Side-chain substitutions in a minibinder against a Porticoccus DUF1508 protein

A loop phenylalanine is the most distinctive residue of this site on the target, a DUF1508 domain-containing protein from Porticoccus. All structures and binding effects described here come from computation, not experiment.

Target sequence: MSSSYELHKDNEGAFNFSLKTEDGETILVSKPYFSKGSAINDISELQHICNYENNYQRNVSDGNEHYFELQTPRRKIIGTSPMFSSAESMENAIGLAKSVGTTKVINTH

Starting binder, 78 residues: SLFERIFAAVSEVMPNPSDESLRRVLKLAEDALGDDAWELYRQVRREFRRRRAEGGLEPVPRTEAQIREAVERVKAAA

Predicted starting complex, target first:
């Protein structure tokens, strides 16, 4: 088993993807898309940009939880992390995203 | 707002669209609507549903020509 992008259609008919570790933990999730092709195009872009530190924006939510957004060089948000209770956990997840976001494994459901 | 412009553009051609007709129009205009196109579709869909419920109306089937015109108006309004 390896890290992967998991692409699926939700109950409203929108396509979504997530980047997962080989253990199945979610590193980041996408916005919804009208088409599978649009989602796959953004996966391709994410694979090319995920190892650059400057593309990660760190945030703190209203509930004082930490999360990151991965942005394209044009400042489009292309992936959003889950909420973390600490900045350290968020930074570890950024490290994972940099490490495994280049995976070429895309599973379509 | 973009919501108001898109709602008006659809209404001019399709004043009471089915959810499926609306989805087709916004999907075909997706590139012009940008990154929030799906959420915009949900907002516009909610407003048309609300108006149908208030008026007790059934959605009206739309021709391919009406779909294409609505797409062009949405692209122009975006």

At the start, binder L26, K27 and E30 on helix 2 and A37, W38 and Y41 on helix 3 surround that phenylalanine, target F34. Each step modifies the running best, and only steps that improve on it are carried forward.

Step 1 examines E30Y, W38I and R42Y. Predicted binding is greatly diminished. Beforehand, binder E30 hydrogen-bonds to the target F34 backbone, W38 lies against target E12, A14, P32 and F34, and R42 forms a salt bridge with target E12. The variant has no reliable placement. Isoleucine may be too small to replace the broad indole ring, but the three effects cannot be separated.

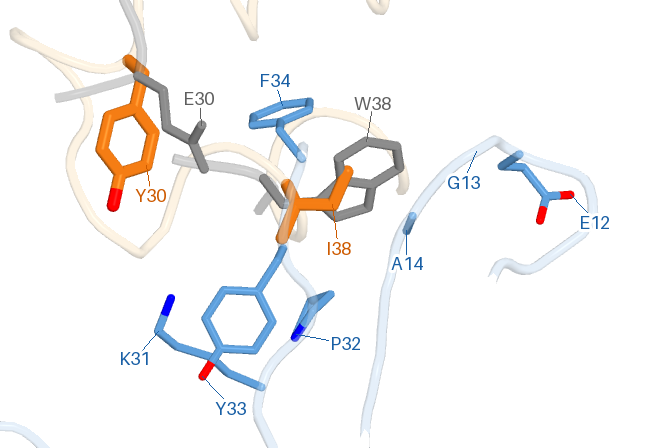
W38I and E30Y near target E12, P32 and F34, with old side chains gray, new ones orange and target residues blue. Throughout, dashed lines are the polar contacts of just the one model drawn; the text counts only contacts that most of the models share.

Step 2 sets E39M with R42V, both on helix 3, against the running best: the two are predicted to bind about equally. Binder position 39 only grazes target P32 with either side chain, while valine gives up the salt bridge to target E12. That bridge seems dispensable here, unless methionine offsets its loss.

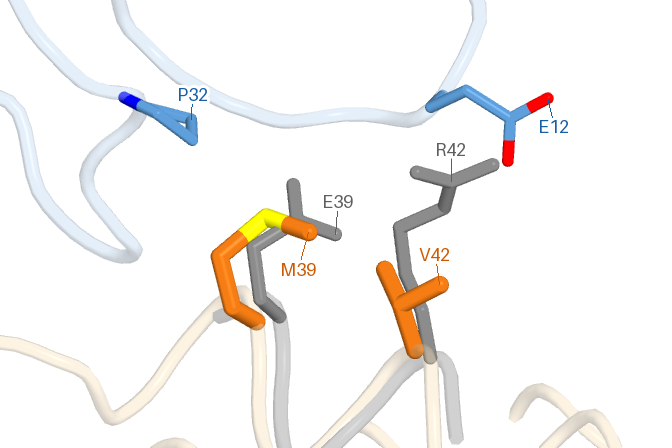
E39M and R42V with target E12 and P32.

The status of R23S with K27V, in step 3, is a computed affinity far below the running best. Binder R23 on helix 2 originally hydrogen-bonds to the target G13 backbone, and K27 rests on target F34. The shorter replacements may not reach these partners, although no dependable complex emerges to confirm it.

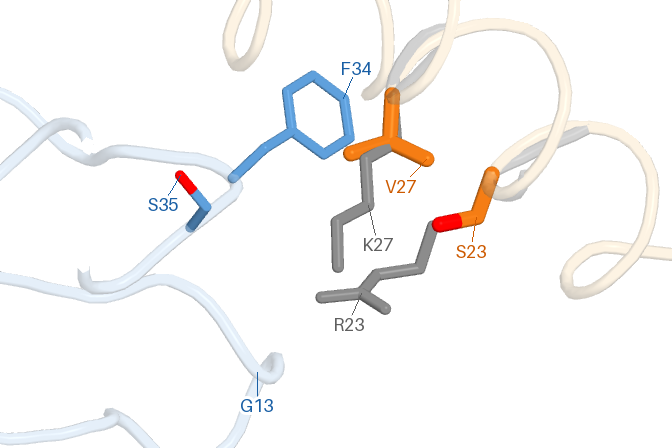
K27V and R23S, overlaid on the earlier design's pose, with target G13, F34 and S35.

With K27I, Y41L and R42N in step 4, the modeled binder appears to hold the target far less tightly. Binder K27 and Y41, both against target F34, are replaced along with the arginine paired with target E12. The variant's placement is uncertain, and no single substitution can be blamed.

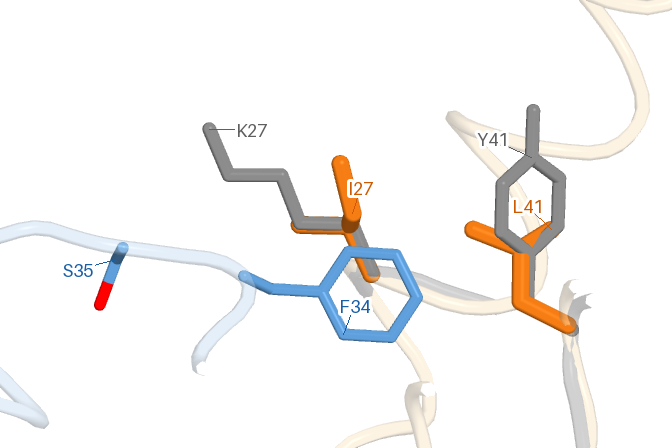
K27I and Y41L, overlaid on the earlier design's pose, with target F34 and S35.

In step 5, L26F with K27D counts as a predicted winner and becomes the running best. Both positions still touch target F34. Binder R23 gains a hydrogen bond to the backbone of that residue, while A37 loses its packing there and D35 loses a salt bridge to target K76. Contact between aromatic rings may help, but the aspartate could also be responsible.

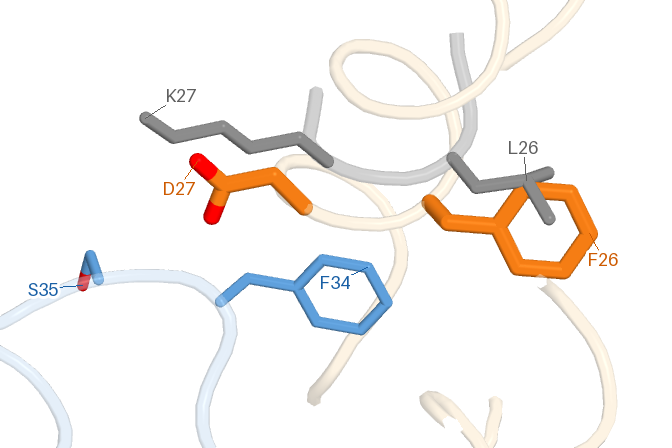
K27D and L26F with target F34 and S35.

Step 6 models F26R, D27A and R45Y, which appear to impair binding severely. Binder F26 and D27 previously meet target F34, whereas R45 on helix 3 only brushes target E12. No trustworthy pose results, plausibly because a charged arginine is a poor substitute for a nonpolar ring in this cluster.

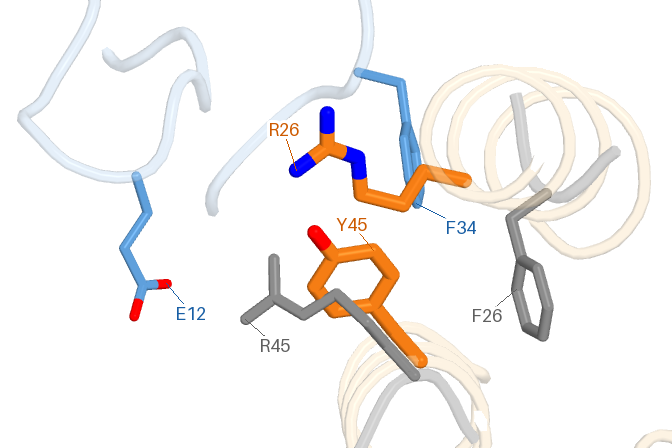
F26R and R45Y, overlaid on the earlier design's pose, with target E12 and F34.

Step 7 examines R23M and F26Y. Predicted binding falls sharply, leaving the complex ill defined. Methionine cannot reproduce the hydrogen bonds from binder R23 to the backbone of target G13 and F34. Tyrosine adds a hydroxyl to the ring beside target F34, where it may lack room or a partner.

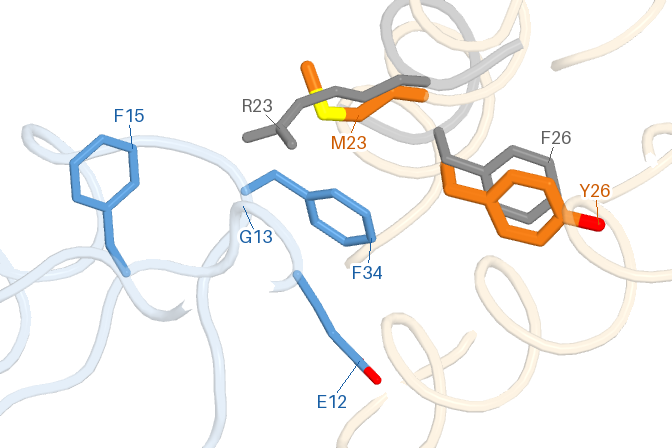
R23M and F26Y with target G13, F15 and F34.

Step 8 compares R23I plus D35E with the running best: modeled binding is about the same. Binder I23 keeps contact with target F34 without the backbone hydrogen bonds. In the binder loop, the D35 salt bridge to target K31 gives way to a glancing contact between E35 and target R75. New contacts may compensate, as binder E30, A37 and W38 now engage target K31, F34 and Y33, respectively.

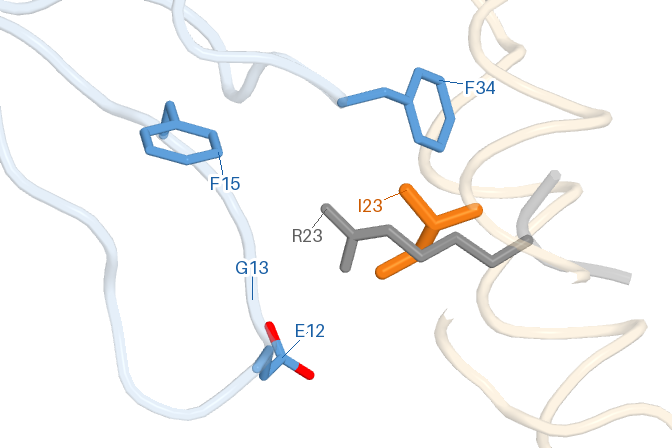
R23I with target G13, F15 and F34.

For R23I with W38Y in step 9, predicted affinity is much diminished, and the binder cannot be placed with confidence. Since R23I is tolerated alongside D35E, suspicion falls on W38Y. Tyrosine probably cannot span target E12, A14, P32 and F34 as tryptophan does, although this substitution is never tested alone.

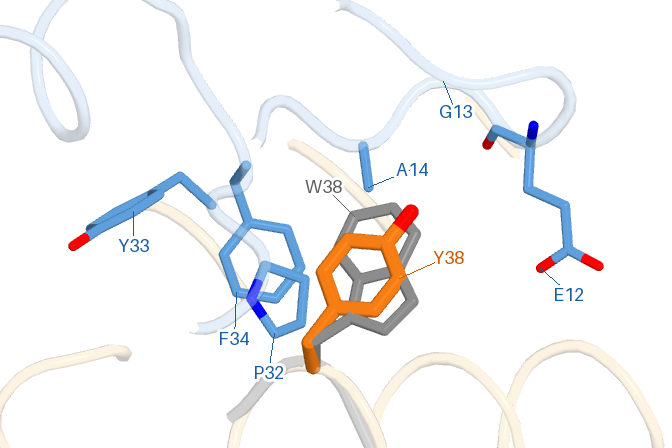
W38Y with target E12, A14, P32 and F34.

With F26L, D27M and A37F in step 10, the binder is expected to bind far less tightly. Both contacts with target F34 adopted in step 5 are altered, and a bulky ring replaces binder A37, which only skims that residue. Crowding is a reasonable inference, but there is no reliable pose to show it.

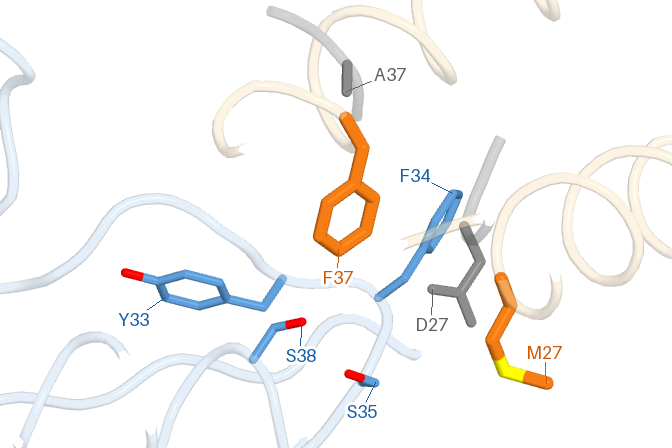
D27M and A37F with target F34, S35 and S38.

In step 11, E30D, R42K and Q66E together rate as a predicted winner by a wide margin, and all are carried forward. Binder D30 stays against target F34 and pairs with target K31, which D35 releases. Binder K42 keeps the salt bridge to target E12 and adds packing, while position 66 on helix 4 remains out of contact. Binder D27 now hydrogen-bonds to target S35 and S38, and D31 pairs with target K76. The shorter acid at position 30 may let helix 2 seat better, though its contribution is not isolated.

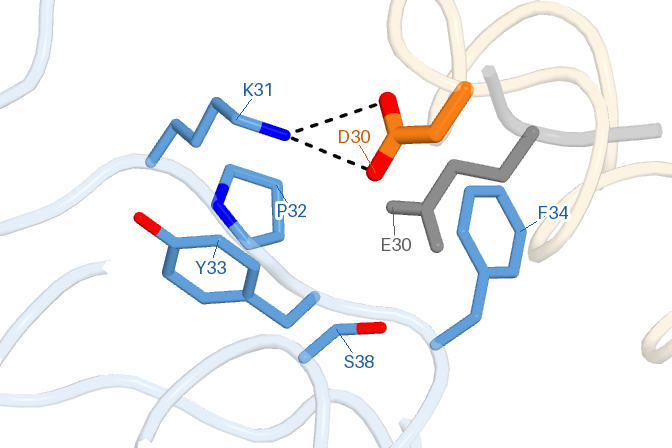
E30D with target K31, F34 and S38.

Step 12 models Y41F and R46K, which appear to enhance binding and join the running best. Binder F41 meets target F34 as the tyrosine does, and position 46 on helix 3 has no lasting contact before or after. Removing the hydroxyl may suit the nonpolar surroundings, but the contacts alone do not explain the gain.

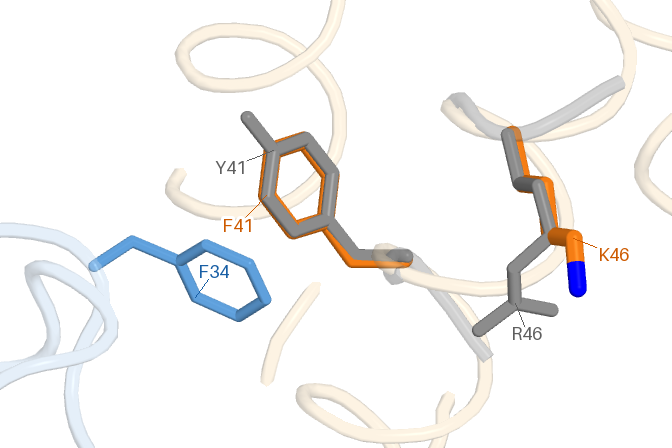
Y41F and R46K with target F34.

Step 13 examines P17A, D27E and D30S. Computed binding is greatly diminished. Binder E27 and S30 still touch target F34, but the hydrogen bonds to target S35 and S38 and the salt bridge to target K31 disappear. Binder D31 also loses target K76, and W38 loses a hydrogen bond to target E12. These losses seem to outweigh relief of a like-charge approach between binder E39 and target E12. Binder loop position 17 stays out of contact.

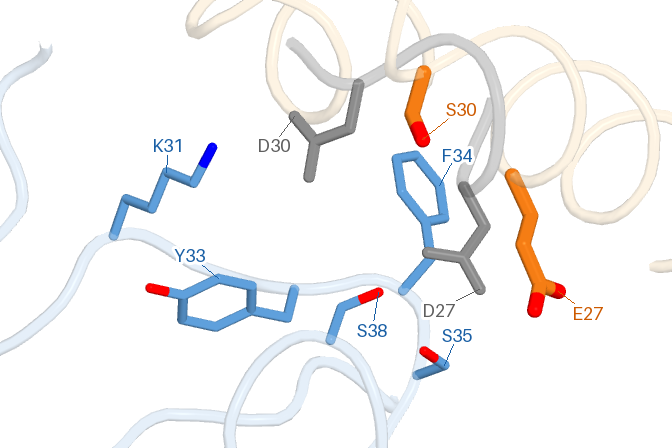
D27E and D30S with target K31, F34, S35 and S38.

Step 14 sets R23M with F41W against the running best: the variant is predicted to bind more weakly. Both new side chains lie on target F34, and binder W38 gains contact with target Y33. However, the R23 hydrogen bonds to the target backbone vanish, and binder K42 no longer packs against target E12. Either the missing bonds or the larger ring could account for the decline.

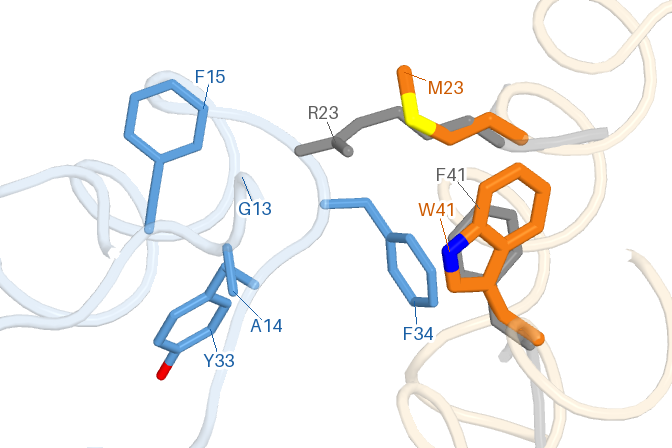
R23M and F41W with target G13, Y33 and F34.

The status of D35P with A76K, in step 15, is improved predicted affinity, and both are kept. Binder D35 only grazes target I77, and neither P35 nor the binder's own K76, on helix 4, makes steady contact. The contacts therefore offer no explanation, though proline may stiffen the loop between helices 2 and 3.

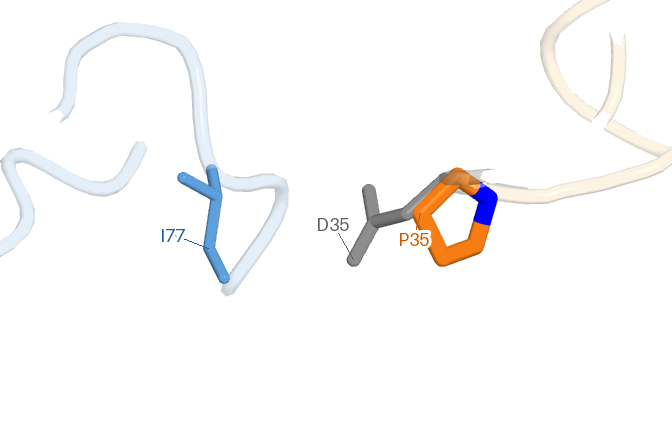
D35P with target I77.

With F26D and D31S in step 16, the modeled binder appears to bind much less tightly and has no well-defined pose. A charge replaces the ring against target F34, and serine cannot keep the salt bridge from helix 2 to target K76. Burying a carboxylate is generally costly, so both substitutions may contribute.

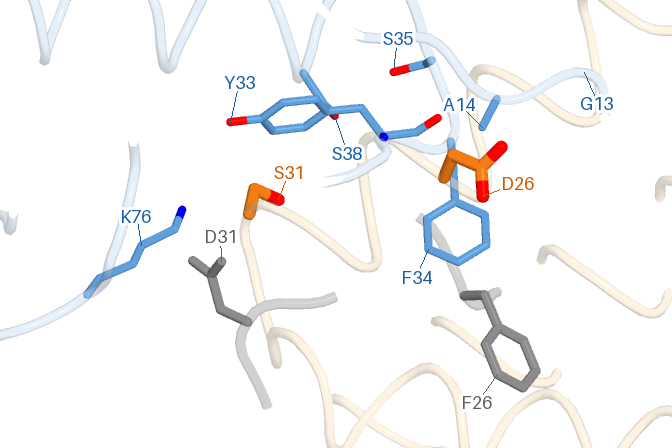
F26D and D31S, overlaid on the earlier design's pose, with target F34 and K76.

In step 17, D27G with F41M counts as a heavy loser for predicted binding. Binder G27 scarcely reaches target F34, lacks the side chain that bonds to target S35 and S38, and may loosen helix 2. Binder M41 still touches target F34, but with a flexible chain in place of a ring.

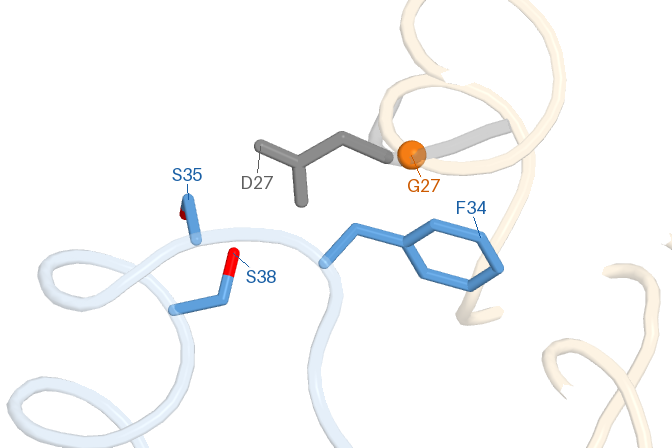
D27G with target F34, S35 and S38.

Step 18 models D31W and A37I, which appear to impair binding strongly. Binder W31 forfeits the salt bridge to target K76 and finds no steady partner. Binder I37 meets target F34 as alanine does, but D30 loses its packing there, suggesting that the branched side chain crowds the site.

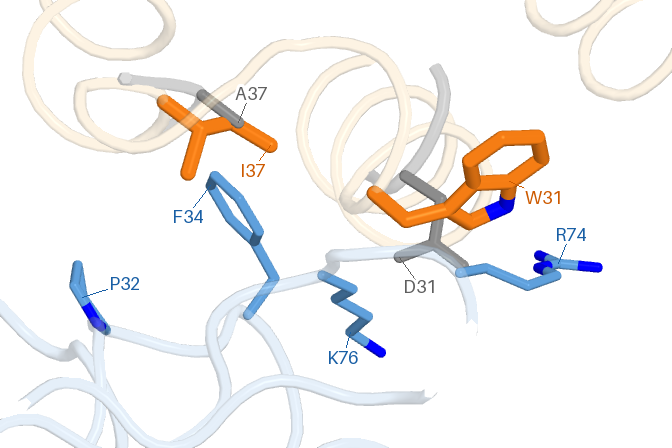
A37I and D31W with target F34 and K76.

The overall best is the step 15 design, which has a confidently modeled interface and is predicted to bind far better than the start. It carries L26F, K27D, E30D, D35P, Y41F, R42K, R46K, Q66E and A76K.

Final sequence: SLFERIFAAVSEVMPNPSDESLRRVFDLADDALGPDAWELFKQVRKEFRRRRAEGGLEPVPRTEAEIREAVERVKKAA

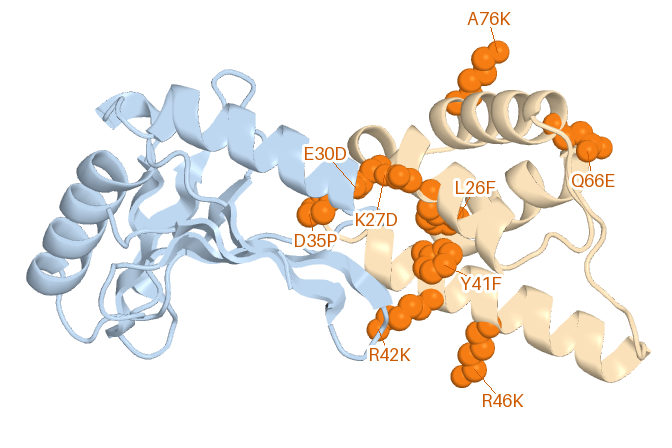
The whole final complex, with the target pale blue, the binder pale orange and side chains that differ from the start as orange spheres.

Because substitutions come in groups, preferences at single positions remain inferences. The predictions favor enclosing target F34 with phenylalanines at binder positions 26 and 41, a small alanine at 37 and a tryptophan at 38 that also covers target E12 to A14 and P32. Along helix 2 they favor aspartates, at 27 for target S35 and S38, at 30 for target K31 and at 31 for target K76. Binder R23 bonds to the target backbone and K42 pairs with target E12, although each position accepts a nonpolar residue in one combination, and proline suits loop position 35. The predictions disfavor combinations that put charge or a hydroxyl at binder position 26, enlarge 37, shrink 38, remove the ring at 41 or replace the helix 2 aspartates.